# Shaping a minibinder against aminomethyltransferase

The target is aminomethyltransferase, an enzyme of the glycine cleavage system. The site spans helices, strands and loops, where hydrophobic patches lie among acidic residues and arginines.

Target sequence: MLRHSPLYEEHFQAKAHFIDFASWEMPLHYGSQIHEHHRVRQHVGIFDISHMGIVDIKGKDARSFLRFLLANDIAKLKDIGYALYSCMLNDNGGVIDDLIVYYLSHSYYRLVMNAVTREKDLNWIKQQSRSYQVNVNEQPKICIIAIQGPAVFSVAQKIFDKAIYLKLTQLKPFQFILLDNLLIIARTGYTGENGLEIMVPDVQAHEVWQKAIRGGVQPCGLGARDTLRLEAGLNLYGIDMDETTSPLCSNLGWTVSWEDPNRNFIGRTSLETQLKRGIKEQLVGLIMEEPGVLRNHEKIWLNNLQKGKITSGSFSPTLRKGIALARIPNKVFETASIKRRNKQIPVKITKPPFVRRGKKTF

Starting 72-residue minibinder: SLARDIADAQRDLQRERREDAANPEPAGTPEAIQRRHYRAINFSHLVELGEQVIRDEGADPEDAQAFRRLLQ

Structure prediction before any mutation:
């Protein structure tokens, strides 16, 4: 009934605790998600993220199509081996999904998209591509493995041969190498740490995973992935933004490219209107200095008026404090608080991230 | 206290998860599915955090027992 990663047997043998995630049976953790979180911050962890959607865009119109489809401008991808983070917007400027675009070869791009939105995104992309000479194809037989943490390159040295390893050490963030068109190793992540994300054919995935495990790498599940991304201040689609919110109120304005005034991307007119009227909300970080946890949907009192809401709330294992992303009015506030058992508990407004390279940023 | 906040959050999340199971999302929109996933992931985090707090701080046995019952 549920889909299984090609690495499912590896997870089962490692005694993973599974959950249903976007109709995939995926590891939530392998015993302790808090321990897994710390292993990523202090050393290195490995994640199976094969549930993510992969869509290839090929054809003579691929570049012009993607310049229309996406809010960021893939014209920034000057050479093969570069990737770009972008939002995909609806006509009202709301976020359909966030994703990464990979420039694989002339007229050939790859999108990596969130699991829960896989079908919605594919339908939208196909619909919008009708007047472009492109082929839109899903890639179901590719595993995605993320290796994240300060020791990521020492692990890479154990997995890949010397020539590949040397190339990997020279990658800048959002660069990748493409090997024989089947293996992609990108300097990307979702943890705030140095990391690699590896797209590998399913038949080869076990070897990569087992080499990392034999090298002492901690397998990590969706639980650690969430606390790590939140500490890094990274948004989660469907929680921190959705089709009713623009990137401009979601701390994603930096992903929208305005450099080419003649690029007519989907949602541009709506975003221009929002800018002219003034952006009314912002997405900020919150830290609860007192012992406690922050929860989704909690109301926030700003200068003693109830005006904000937590989008992502959790407890940071690194900071040992409640942390959150929250949408609040786009102005400066002197005080912020949450209500607990009829008391106002102060919270500190900050700019994400909360943790950078394992260290507190506030 | 941290233990009380964890217990309250778990109780609220458990209630929401039971409501999710009893009333499946009519559309099953990606956003609704993601919210359900986030509740499950966050509940698991709070369970582990609560167990760690009890272990480290020697929480009241009644609080520990009540906490474990929420897992059922």
């Amino acid at each position: 009934m549920l889909r299984h990663s090609p690495l499912y047997e590896e997870h089962f043998q490692a005694k993973a605790h599974f959950i249903d995630f976007a109709s995939w049976e995926m590891p939530l953790h392998y015993g302790s998600q808090i321990h897994e979180h710390h292993r990523v911050r202090q050393h290195v962890g490995i994640f199976d993220i094969s549930h993510m959607g992969i869509v290839d865009i090929k054809g003579k119109d691929a570049r012009s199509f993607l310049r229309f489809l996406l809010a960021n401008d893939i014209a920034k991808l000057k050479d093969i081996g570069y990737a770009l983070y972008s939002c995909m917007l609806n006509d009202n400027g709301g976020v359909i999904d966030d994703l990464i675009v990979y420039y694989l070869s002339h007229s050939y791009y790859r999108l990596v998209m969130n699991a829960v939105t896989r079908e919605k995104d594919l339908n939208w992309i196909k619909q919008q591509s009708r007047s472009y000479q492109v082929n839109v194809n899903e890639q179901p037989k590719i595993c995605i493995i993320a290796i994240q943490g300060p020791a990521v390159f020492s692990v890479a040295q154990k997995i890949f041969d010397k020539a590949i390893y040397l190339k990997l050490t020279q990658l800048k963030p959002f660069q990748f190498i493409l090997l024989d068109n089947l293996l992609i190793i990108a300097r990307t992540g979702y943890t705030g740490e140095n990391g690699l994300e590896i797209m590998v054919p399913d038949v080869q995935a076990h070897e990569v995973w087992q080499k990392a495990i034999r090298g002492g790498v901690q397998p990590c599940g969706l639980g650690a992935r969430d606390t790590l991304r939140l500490e890094a201040g990274l948004n989660l689609y469907g929680i921190d933004m959705d089709e009713t919110t623009s990137p401009l109120c979601s701390n994603l304005g930096w992903t929208v490219s305005w450099e080419d005034p003649n690029r007519n991307f989907i949602g541009r007119t709506s975003l221009e209107t929002q800018l002219k009227r003034g952006i009314k909300e912002q997405l900020v970080g919150l830290i609860m200095e007192e012992p406690g946890v922050l929860r989704n949907h909690e109301k926030i009192w700003l200068n003693n008026l109830q005006k904000g809401k937590i989008t992502s709330g959790s407890f940071s294992p690194t900071l040992r404090k409640g942390i959150a992303l929250a949408r609040i009015p786009n102005k400066v506030f002197e005080t912020a608080s949450i209500k607990r058992r009829n008391k106002q508990i102060p919270v500190k407004i900050t700019k994400p991230p909360f943790v950078r390279r394992g260290k507190k940023t506030f | 206290s941290l233990a009380r906040d964890i217990a309250d959050a778990q109780r609220d999340l458990q209630r929401e998860r039971r409501e999710d199971a009893a009333n499946p999302e009519p559309a099953g929109t990606p956003e609704a599915i993601q919210r359900r996933h986030y509740r499950a992931i966050n509940f698991s985090h709070l369970v582990e955090l609560g167990e760690q707090v009890i272990r480290d701080e020697g929480a009241d046995p009644e609080d520990a027992q009540a906490f474990r019952r929420l897992l059922q």

All structures and effects on binding here are computed, not measured, and reflect a model's judgment of the interface. Each mutant is compared with the parent, the best design so far, and its mutations carry forward only if it improves on that parent. Mutations always belong to the binder, and target residues are labelled as such.

## Helix 2 and the flanking helix 1

What does His37→Pro/Tyr38→Arg do to helix 2? His37 hydrogen-bonds to the backbone of target Asp20 and Ala22, while Tyr38 lies against target Asp226, Leu236 and Ile239.

Result: Predicted affinity decreases sharply, and the model cannot place the binder reliably. Proline probably disrupts the helix, though arginine may contribute.

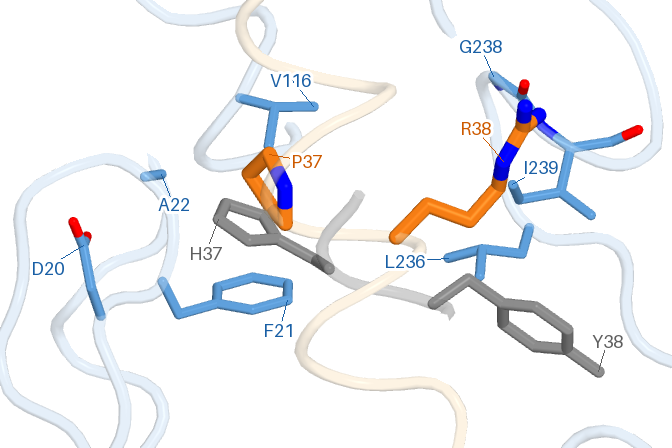
His37→Pro/Tyr38→Arg is laid onto the parent's pose, with old side chains gray, new ones orange, and target residues, including Phe21 and Leu236, blue. Each close-up shows one of several predicted models, with close polar atoms joined by dashes; the text goes by what most predictions agree on, which may be fewer bonds.

How does Asp5→Glu/Asp8→Tyr/Leu49→Trp/Gln52→Met fare? Both helix 1 aspartates form salt bridges with target Arg341. On helix 2, Leu49 meets target Ile34 and Phe315, and Gln52 grazes that isoleucine.

Result: The set is predicted to be tolerated. Trp49 reaches target Pro317 and Arg320, Met52 rests on target Ile34, and Tyr8 trades a salt bridge for packing. Gains and losses may cancel.

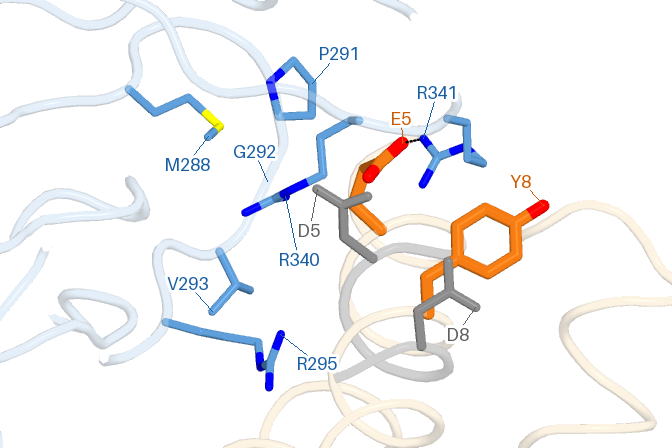
Asp5→Glu/Asp8→Tyr appears beside target Gly292, Arg340 and Arg341.

What follows from Gln34→Trp/His37→Tyr/Ser44→Asn/Leu49→Arg? Gln34 hydrogen-bonds to the backbone of target Tyr237, and Ser44 to target Gln33. His37 touches target Phe21, and Leu49 target Ile34.

Result: This mutant is predicted to bind more weakly. Both new rings contact target Phe21, but the backbone hydrogen bonds disappear. Arg49 leaves target Ile34 and sits near target Arg320, so repulsion may add to the cost.

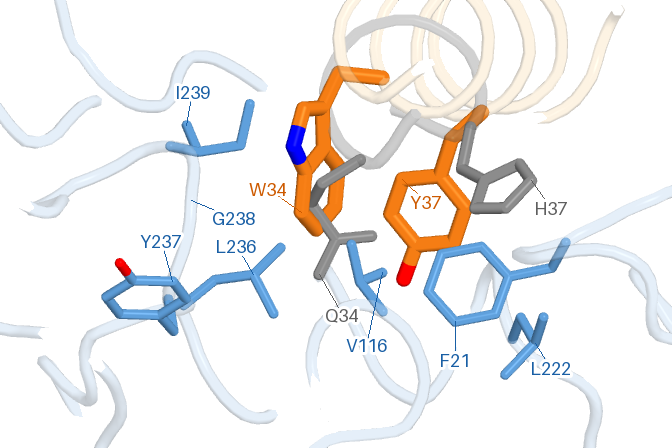
Gln34→Trp/His37→Tyr is shown with target Phe21, Val116 and Leu222.

What about Asp5→Glu/Gln34→Met? Asp5 pairs with target Arg340 and Arg341, and Gln34 nestles among target Val116, Leu236 and Ile239.

Result: Predicted affinity holds steady. Glu5 keeps both salt bridges. Met34 adds contact with target Phe21, perhaps offsetting its lost hydrogen bond.

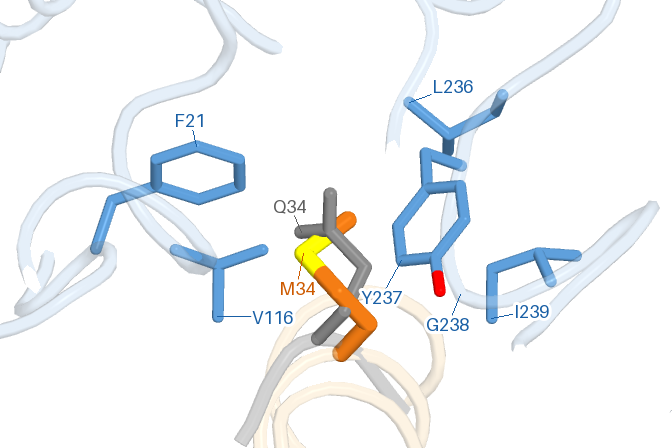
Gln34→Met sits among target Phe21, Val116, Leu236 and Ile239.

## The first half of helix 2 and its surroundings

How does the site receive Asp12→Gly/Glu31→Ile/Gln34→Arg/Ile41→Tyr? Asp12 and Glu31 form salt bridges with target Arg295 and Lys120, respectively. Gln34 touches target Leu236 and Ile239, and Ile41 covers target Ile19, Phe21 and Leu28.

Result: The modelled interface deteriorates badly. Both salt bridges vanish, Arg34 loses target Leu236 and Ile239, and Tyr41 shifts toward target Leu222 and Asp226. Charge in a hydrophobic patch is one of several plausible causes.

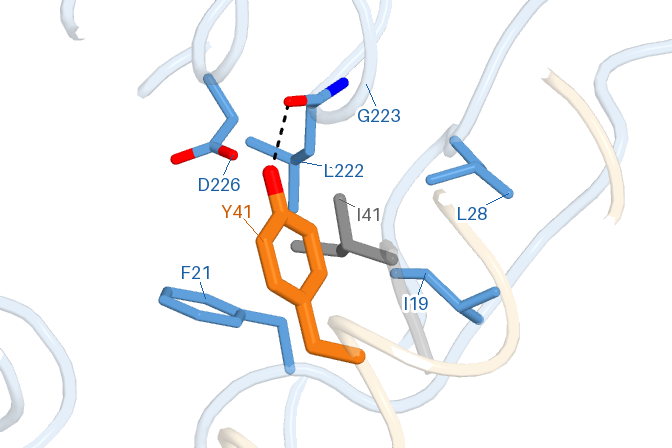
Ile41→Tyr is drawn with target Ile19, Phe21, Leu28 and Asp226.

What happens with His37→Pro/Tyr38→Arg/Gln52→Glu/Asp60→Glu? His37 and Tyr38 hydrogen-bond to the target backbone, Gln52 brushes target Ile34, and Asp60, in a loop, has no lasting partner.

Result: The combination is predicted to be severely damaging, with no dependable binding arrangement. The Pro37 and Arg38 pair does this without the glutamates, so it is the likely cause.

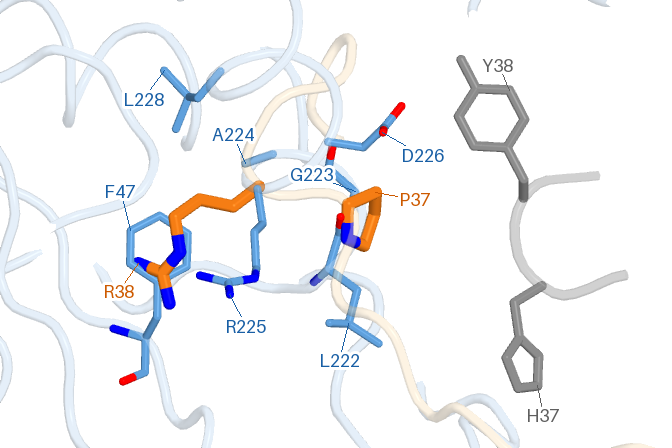
His37→Pro/Tyr38→Arg is overlaid on the parent's pose near target Leu222 and Asp226.

Does Pro30→Ile/His37→Phe change anything? Pro30 rests on target Val116, Thr117 and Lys120, and His37 bonds to the backbone on either side of target Phe21.

Result: Predicted binding is about the same. Ile30 exchanges target Thr117 for Tyr237, while Phe37 meets target Ile19, Phe21 and Leu222. Hydrophobic contact may stand in for histidine's hydrogen bonds.

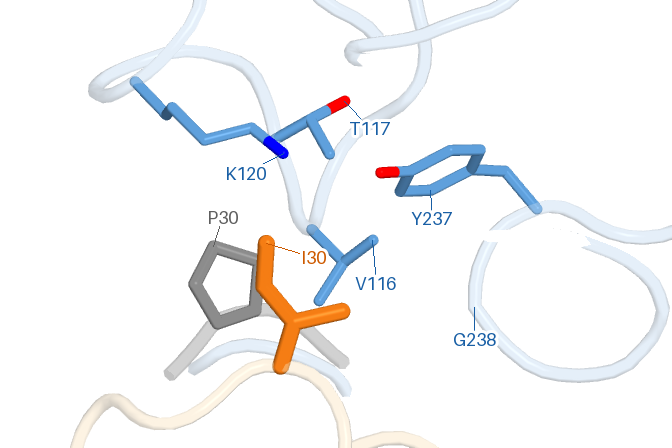
Pro30→Ile appears with target Val116, Thr117, Lys120 and Tyr237.

Where does Leu2→Asp/Arg35→Gly/Tyr38→Ile/Glu48→Gln lead? Leu2 touches target Pro291, Gly292 and Phe315. Arg35 and Tyr38 share target Ile239, and Glu48 hydrogen-bonds to target Ser32 and the adjacent backbone.

Result: These mutations are predicted to diminish binding greatly. Asp2 disengages, Gly35 hardly reaches the target, Ile38 loses a hydrogen bond to target Gly313, and Gln48 loses one to target Ser32. Removing a hydrophobic anchor and putting glycine in a helix could both matter.

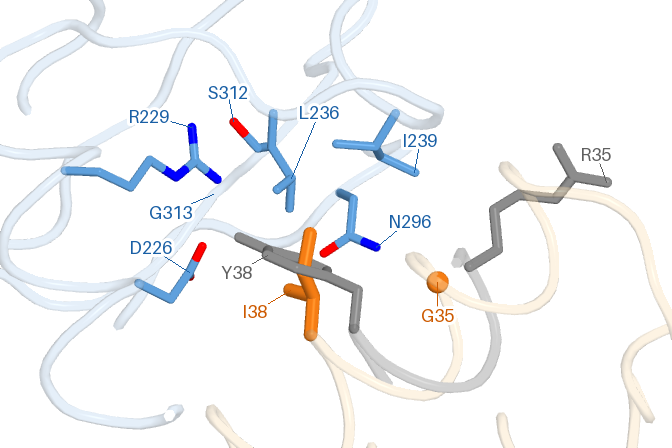
Arg35→Gly/Tyr38→Ile is shown near target Leu236, Ile239 and Asn296.

What would you expect of Asp8→Tyr/Glu31→Phe/Tyr38→Met/Ile41→Phe? Asp8 pairs with target Arg341 and Glu31 with target Lys120. Tyr38 bonds to the backbone of target Gly313, and Ile41 lies against target Phe21 and Leu28.

Result: The mutant is predicted to bind far more weakly. Phe31 finds no stable partner, although Tyr8 and Met38 still touch the target and Phe41 extends to target Leu222 and Asp226. A hydrophobic residue 31 and an aromatic residue 41 again accompany a large loss, but their effects cannot be separated.

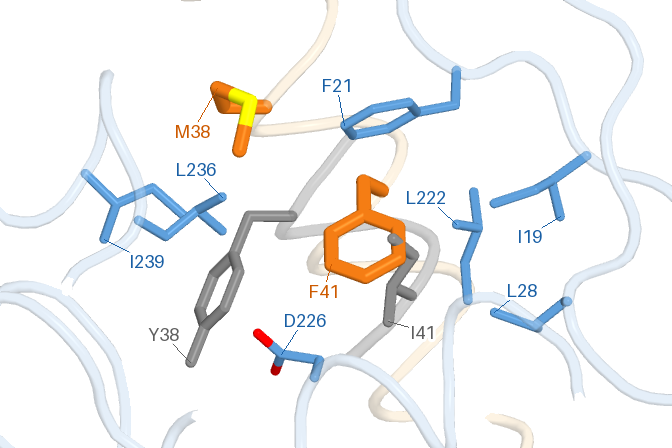
Tyr38→Met/Ile41→Phe is drawn with target Phe21, Leu222, Asp226 and Leu236.

How does Gln34→Met/Tyr38→Ile compare with the parent? Both original residues touch target Leu236 and Ile239 and hydrogen-bond to the target backbone.

Result: The pair is predicted to be tolerated. Both replacements keep those hydrophobic contacts without the hydrogen bonds, suggesting that Ile38 alone does not explain the earlier loss.

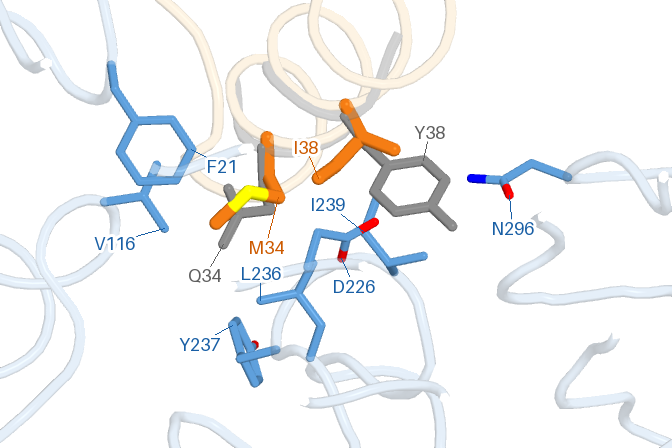
Gln34→Met/Tyr38→Ile sits beside target Phe21, Leu236 and Ile239.

## The middle of helix 2

What comes of Asp5→Glu/Gln34→Met/Tyr38→Gln/His45→Tyr? Asp5 pairs with target Arg340 and Arg341, Gln34 touches target Val116, and Tyr38 meets target Asp226. His45 contacts target Ile34 and Thr227 and bonds to the backbone of target Phe315.

Result: This mutant is predicted to bind more tightly and becomes the parent. Gln38 hydrogen-bonds to target Asp226. Tyr45 retains the backbone bond and adds packing against target Gln33 and Phe315. Since Glu5 and Met34 together are neutral, the gain probably involves Gln38, Tyr45 or both. Meanwhile, binder Glu31 loses its salt bridge and now lies near target Asp242.

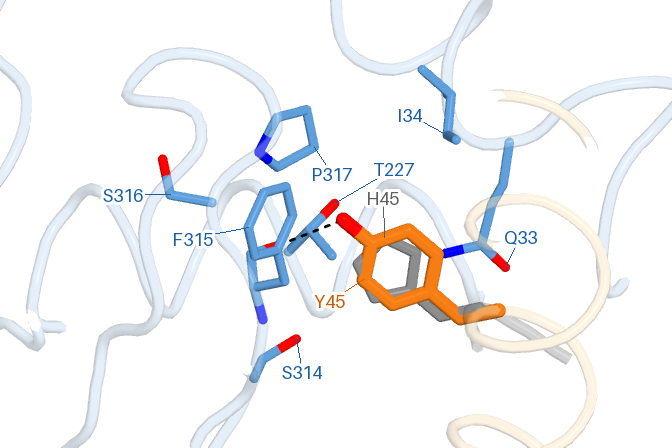
His45→Tyr is shown with target Gln33, Ile34, Thr227 and Phe315.

How does this parent respond to Pro30→Ile/Asn42→Leu? Pro30 lies on target Val116, Thr117 and Lys120, while Asn42 skims target Asp226, Asn296 and Gly313.

Result: Predicted affinity decreases steeply, and the binder docks differently. Ile30 moves to target Gly238 and Ile239, and Leu42 meets target Val293. Because an earlier mutant tolerates Ile30, suspicion falls on leucine in polar surroundings.

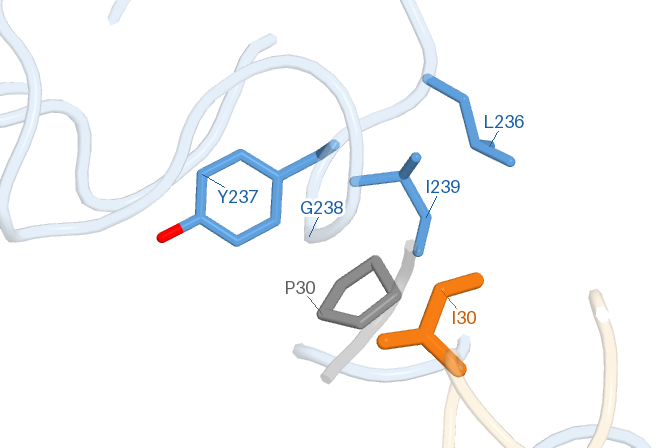
Pro30→Ile appears near target Gly238 and Ile239, with the parent laid onto the mutant's pose.

And His37→Met/Asn42→His/Ser44→His/Val53→Asp? His37 bonds to the backbone of target Asp20 and Ala22. The others make only glancing contacts, including target Asp226, Leu28 and Arg320, respectively.

Result: The modelled interface neither improves nor deteriorates. Met37 keeps target Phe21, His42 hydrogen-bonds to target Asp226, His44 leans on target Leu28, and Asp53 has no steady partner. New contacts may balance the lost backbone bonds.

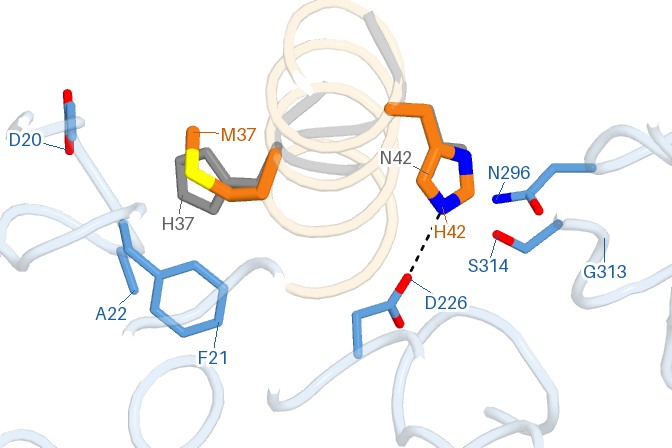
His37→Met/Asn42→His is drawn with target Phe21, Asp226 and Asn296.

## The rim of the interface

What is the effect of Gln10→Leu/Glu31→Gln? Gln10, on helix 1, makes no consistent target contact, and Glu31 lies against target Asp242.

Result: The pair is predicted to boost binding, and both mutations carry forward. Gln31 still touches target Asp242, while Leu10 stays off the interface. Relief of charge repulsion is the likeliest explanation, although leucine could stabilize its helix.

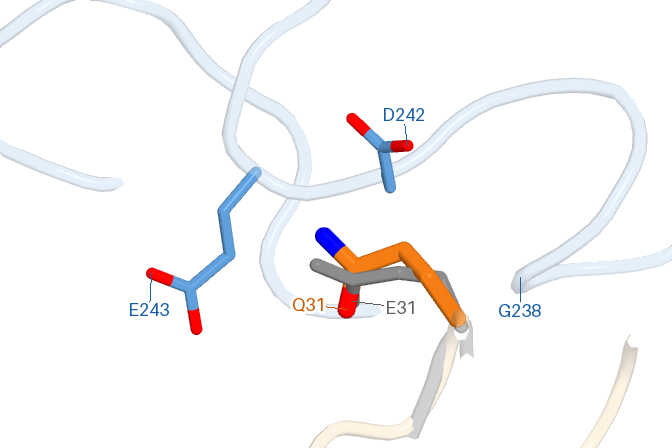
Glu31→Gln is shown beside target Gly238, Asp242 and Glu243.

Does Pro30→Val/Ala40→Lys shift the balance? Pro30 now contacts target Val116, Thr117 and Tyr237, and Ala40 just reaches target Ile19.

Result: Predicted affinity is essentially unchanged. Val30 keeps the same partners and Lys40 remains peripheral, so neither seems to add anything.

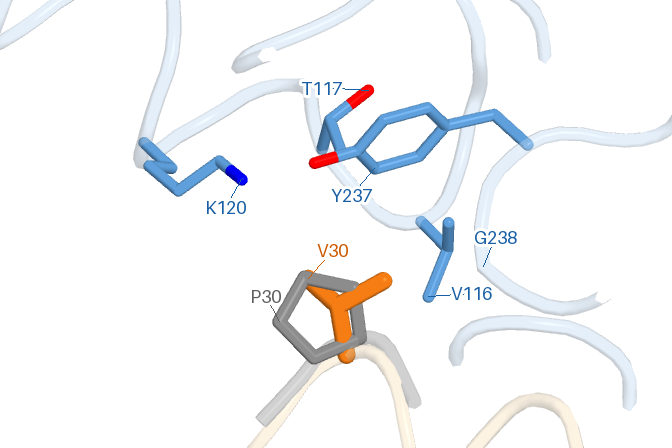
Pro30→Val sits by target Val116, Thr117 and Tyr237.

What of Pro30→Ile/Gln31→His/His37→Ile/Ala40→Ser? Pro30 touches target Val116, Gln31 meets target Asp242, His37 bonds to the backbone around target Phe21, and Ala40 grazes target Ile19.

Result: Together they are predicted to be tolerated. Ile30 preserves proline's contacts, Ile37 retains target Phe21, and His31 and Ser40 scarcely engage. The remaining packing apparently suffices.

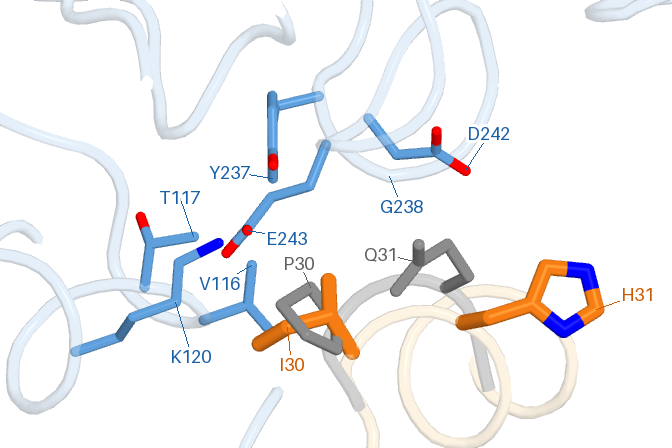
Pro30→Ile/Gln31→His appears with target Val116, Tyr237 and Asp242.

Does lengthening two acids, Asp12→Glu/Asp56→Glu, matter? Asp12 forms a salt bridge with target Arg295, whereas Asp56, on helix 2, has no regular partner.

Result: Predicted binding stays level. Glu12 touches target Arg295 without the salt bridge, and Glu56 remains unengaged, which suggests that this bridge contributes little.

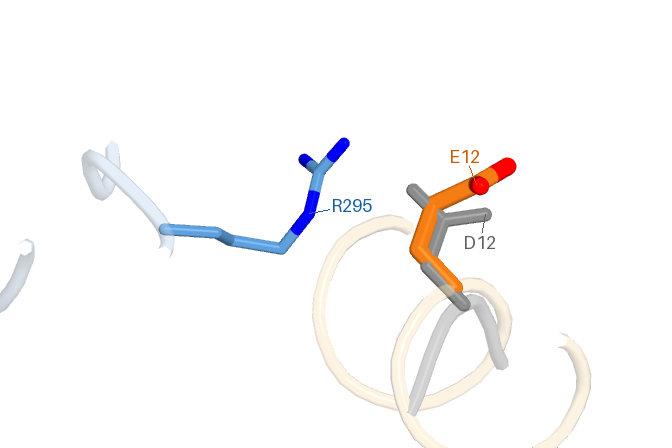
Asp12→Glu is drawn beside target Arg295.

## The whole interface

The best design carries Asp5→Glu/Gln10→Leu/Glu31→Gln/Gln34→Met/Tyr38→Gln/His45→Tyr. It is predicted to bind far more tightly than the starting design, and its interface is modelled with confidence.

Final sequence: SLAREIADALRDLQRERREDAANPEPAGTPQAIMRRHQRAINFSYLVELGEQVIRDEGADPEDAQAFRRLLQ

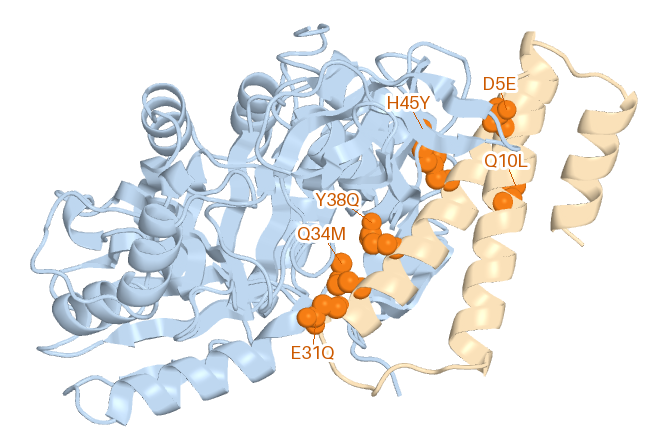
The final complex shows the target in pale blue and the binder in pale orange, with side chains that differ from the start as orange spheres.

The predictions favor an intact helix 2 that combines hydrophobic packing with well-placed polar groups. Binder Met34 and Ile41 cover the patches around target Phe21, Gln38 hydrogen-bonds to target Asp226, Tyr45 and Leu49 share target Ile34 and Phe315, and Glu48 bonds to target Ser32. A neutral polar side chain appears to suit position 31, beside target Asp242. On helix 1, the favored design keeps hydrophobic Leu2 and acids at positions 5, 8 and 12 facing the target's arginines.

Binder positions 30 and 37 accept several hydrophobic replacements without predicted gain. The predictions disfavor Pro37 with Arg38, and probably Leu42. They also argue against Asp2, Gly35, arginine at 34 or 49, and an aromatic residue 41 paired with a hydrophobic residue 31, though each warning comes from mutants with several changes.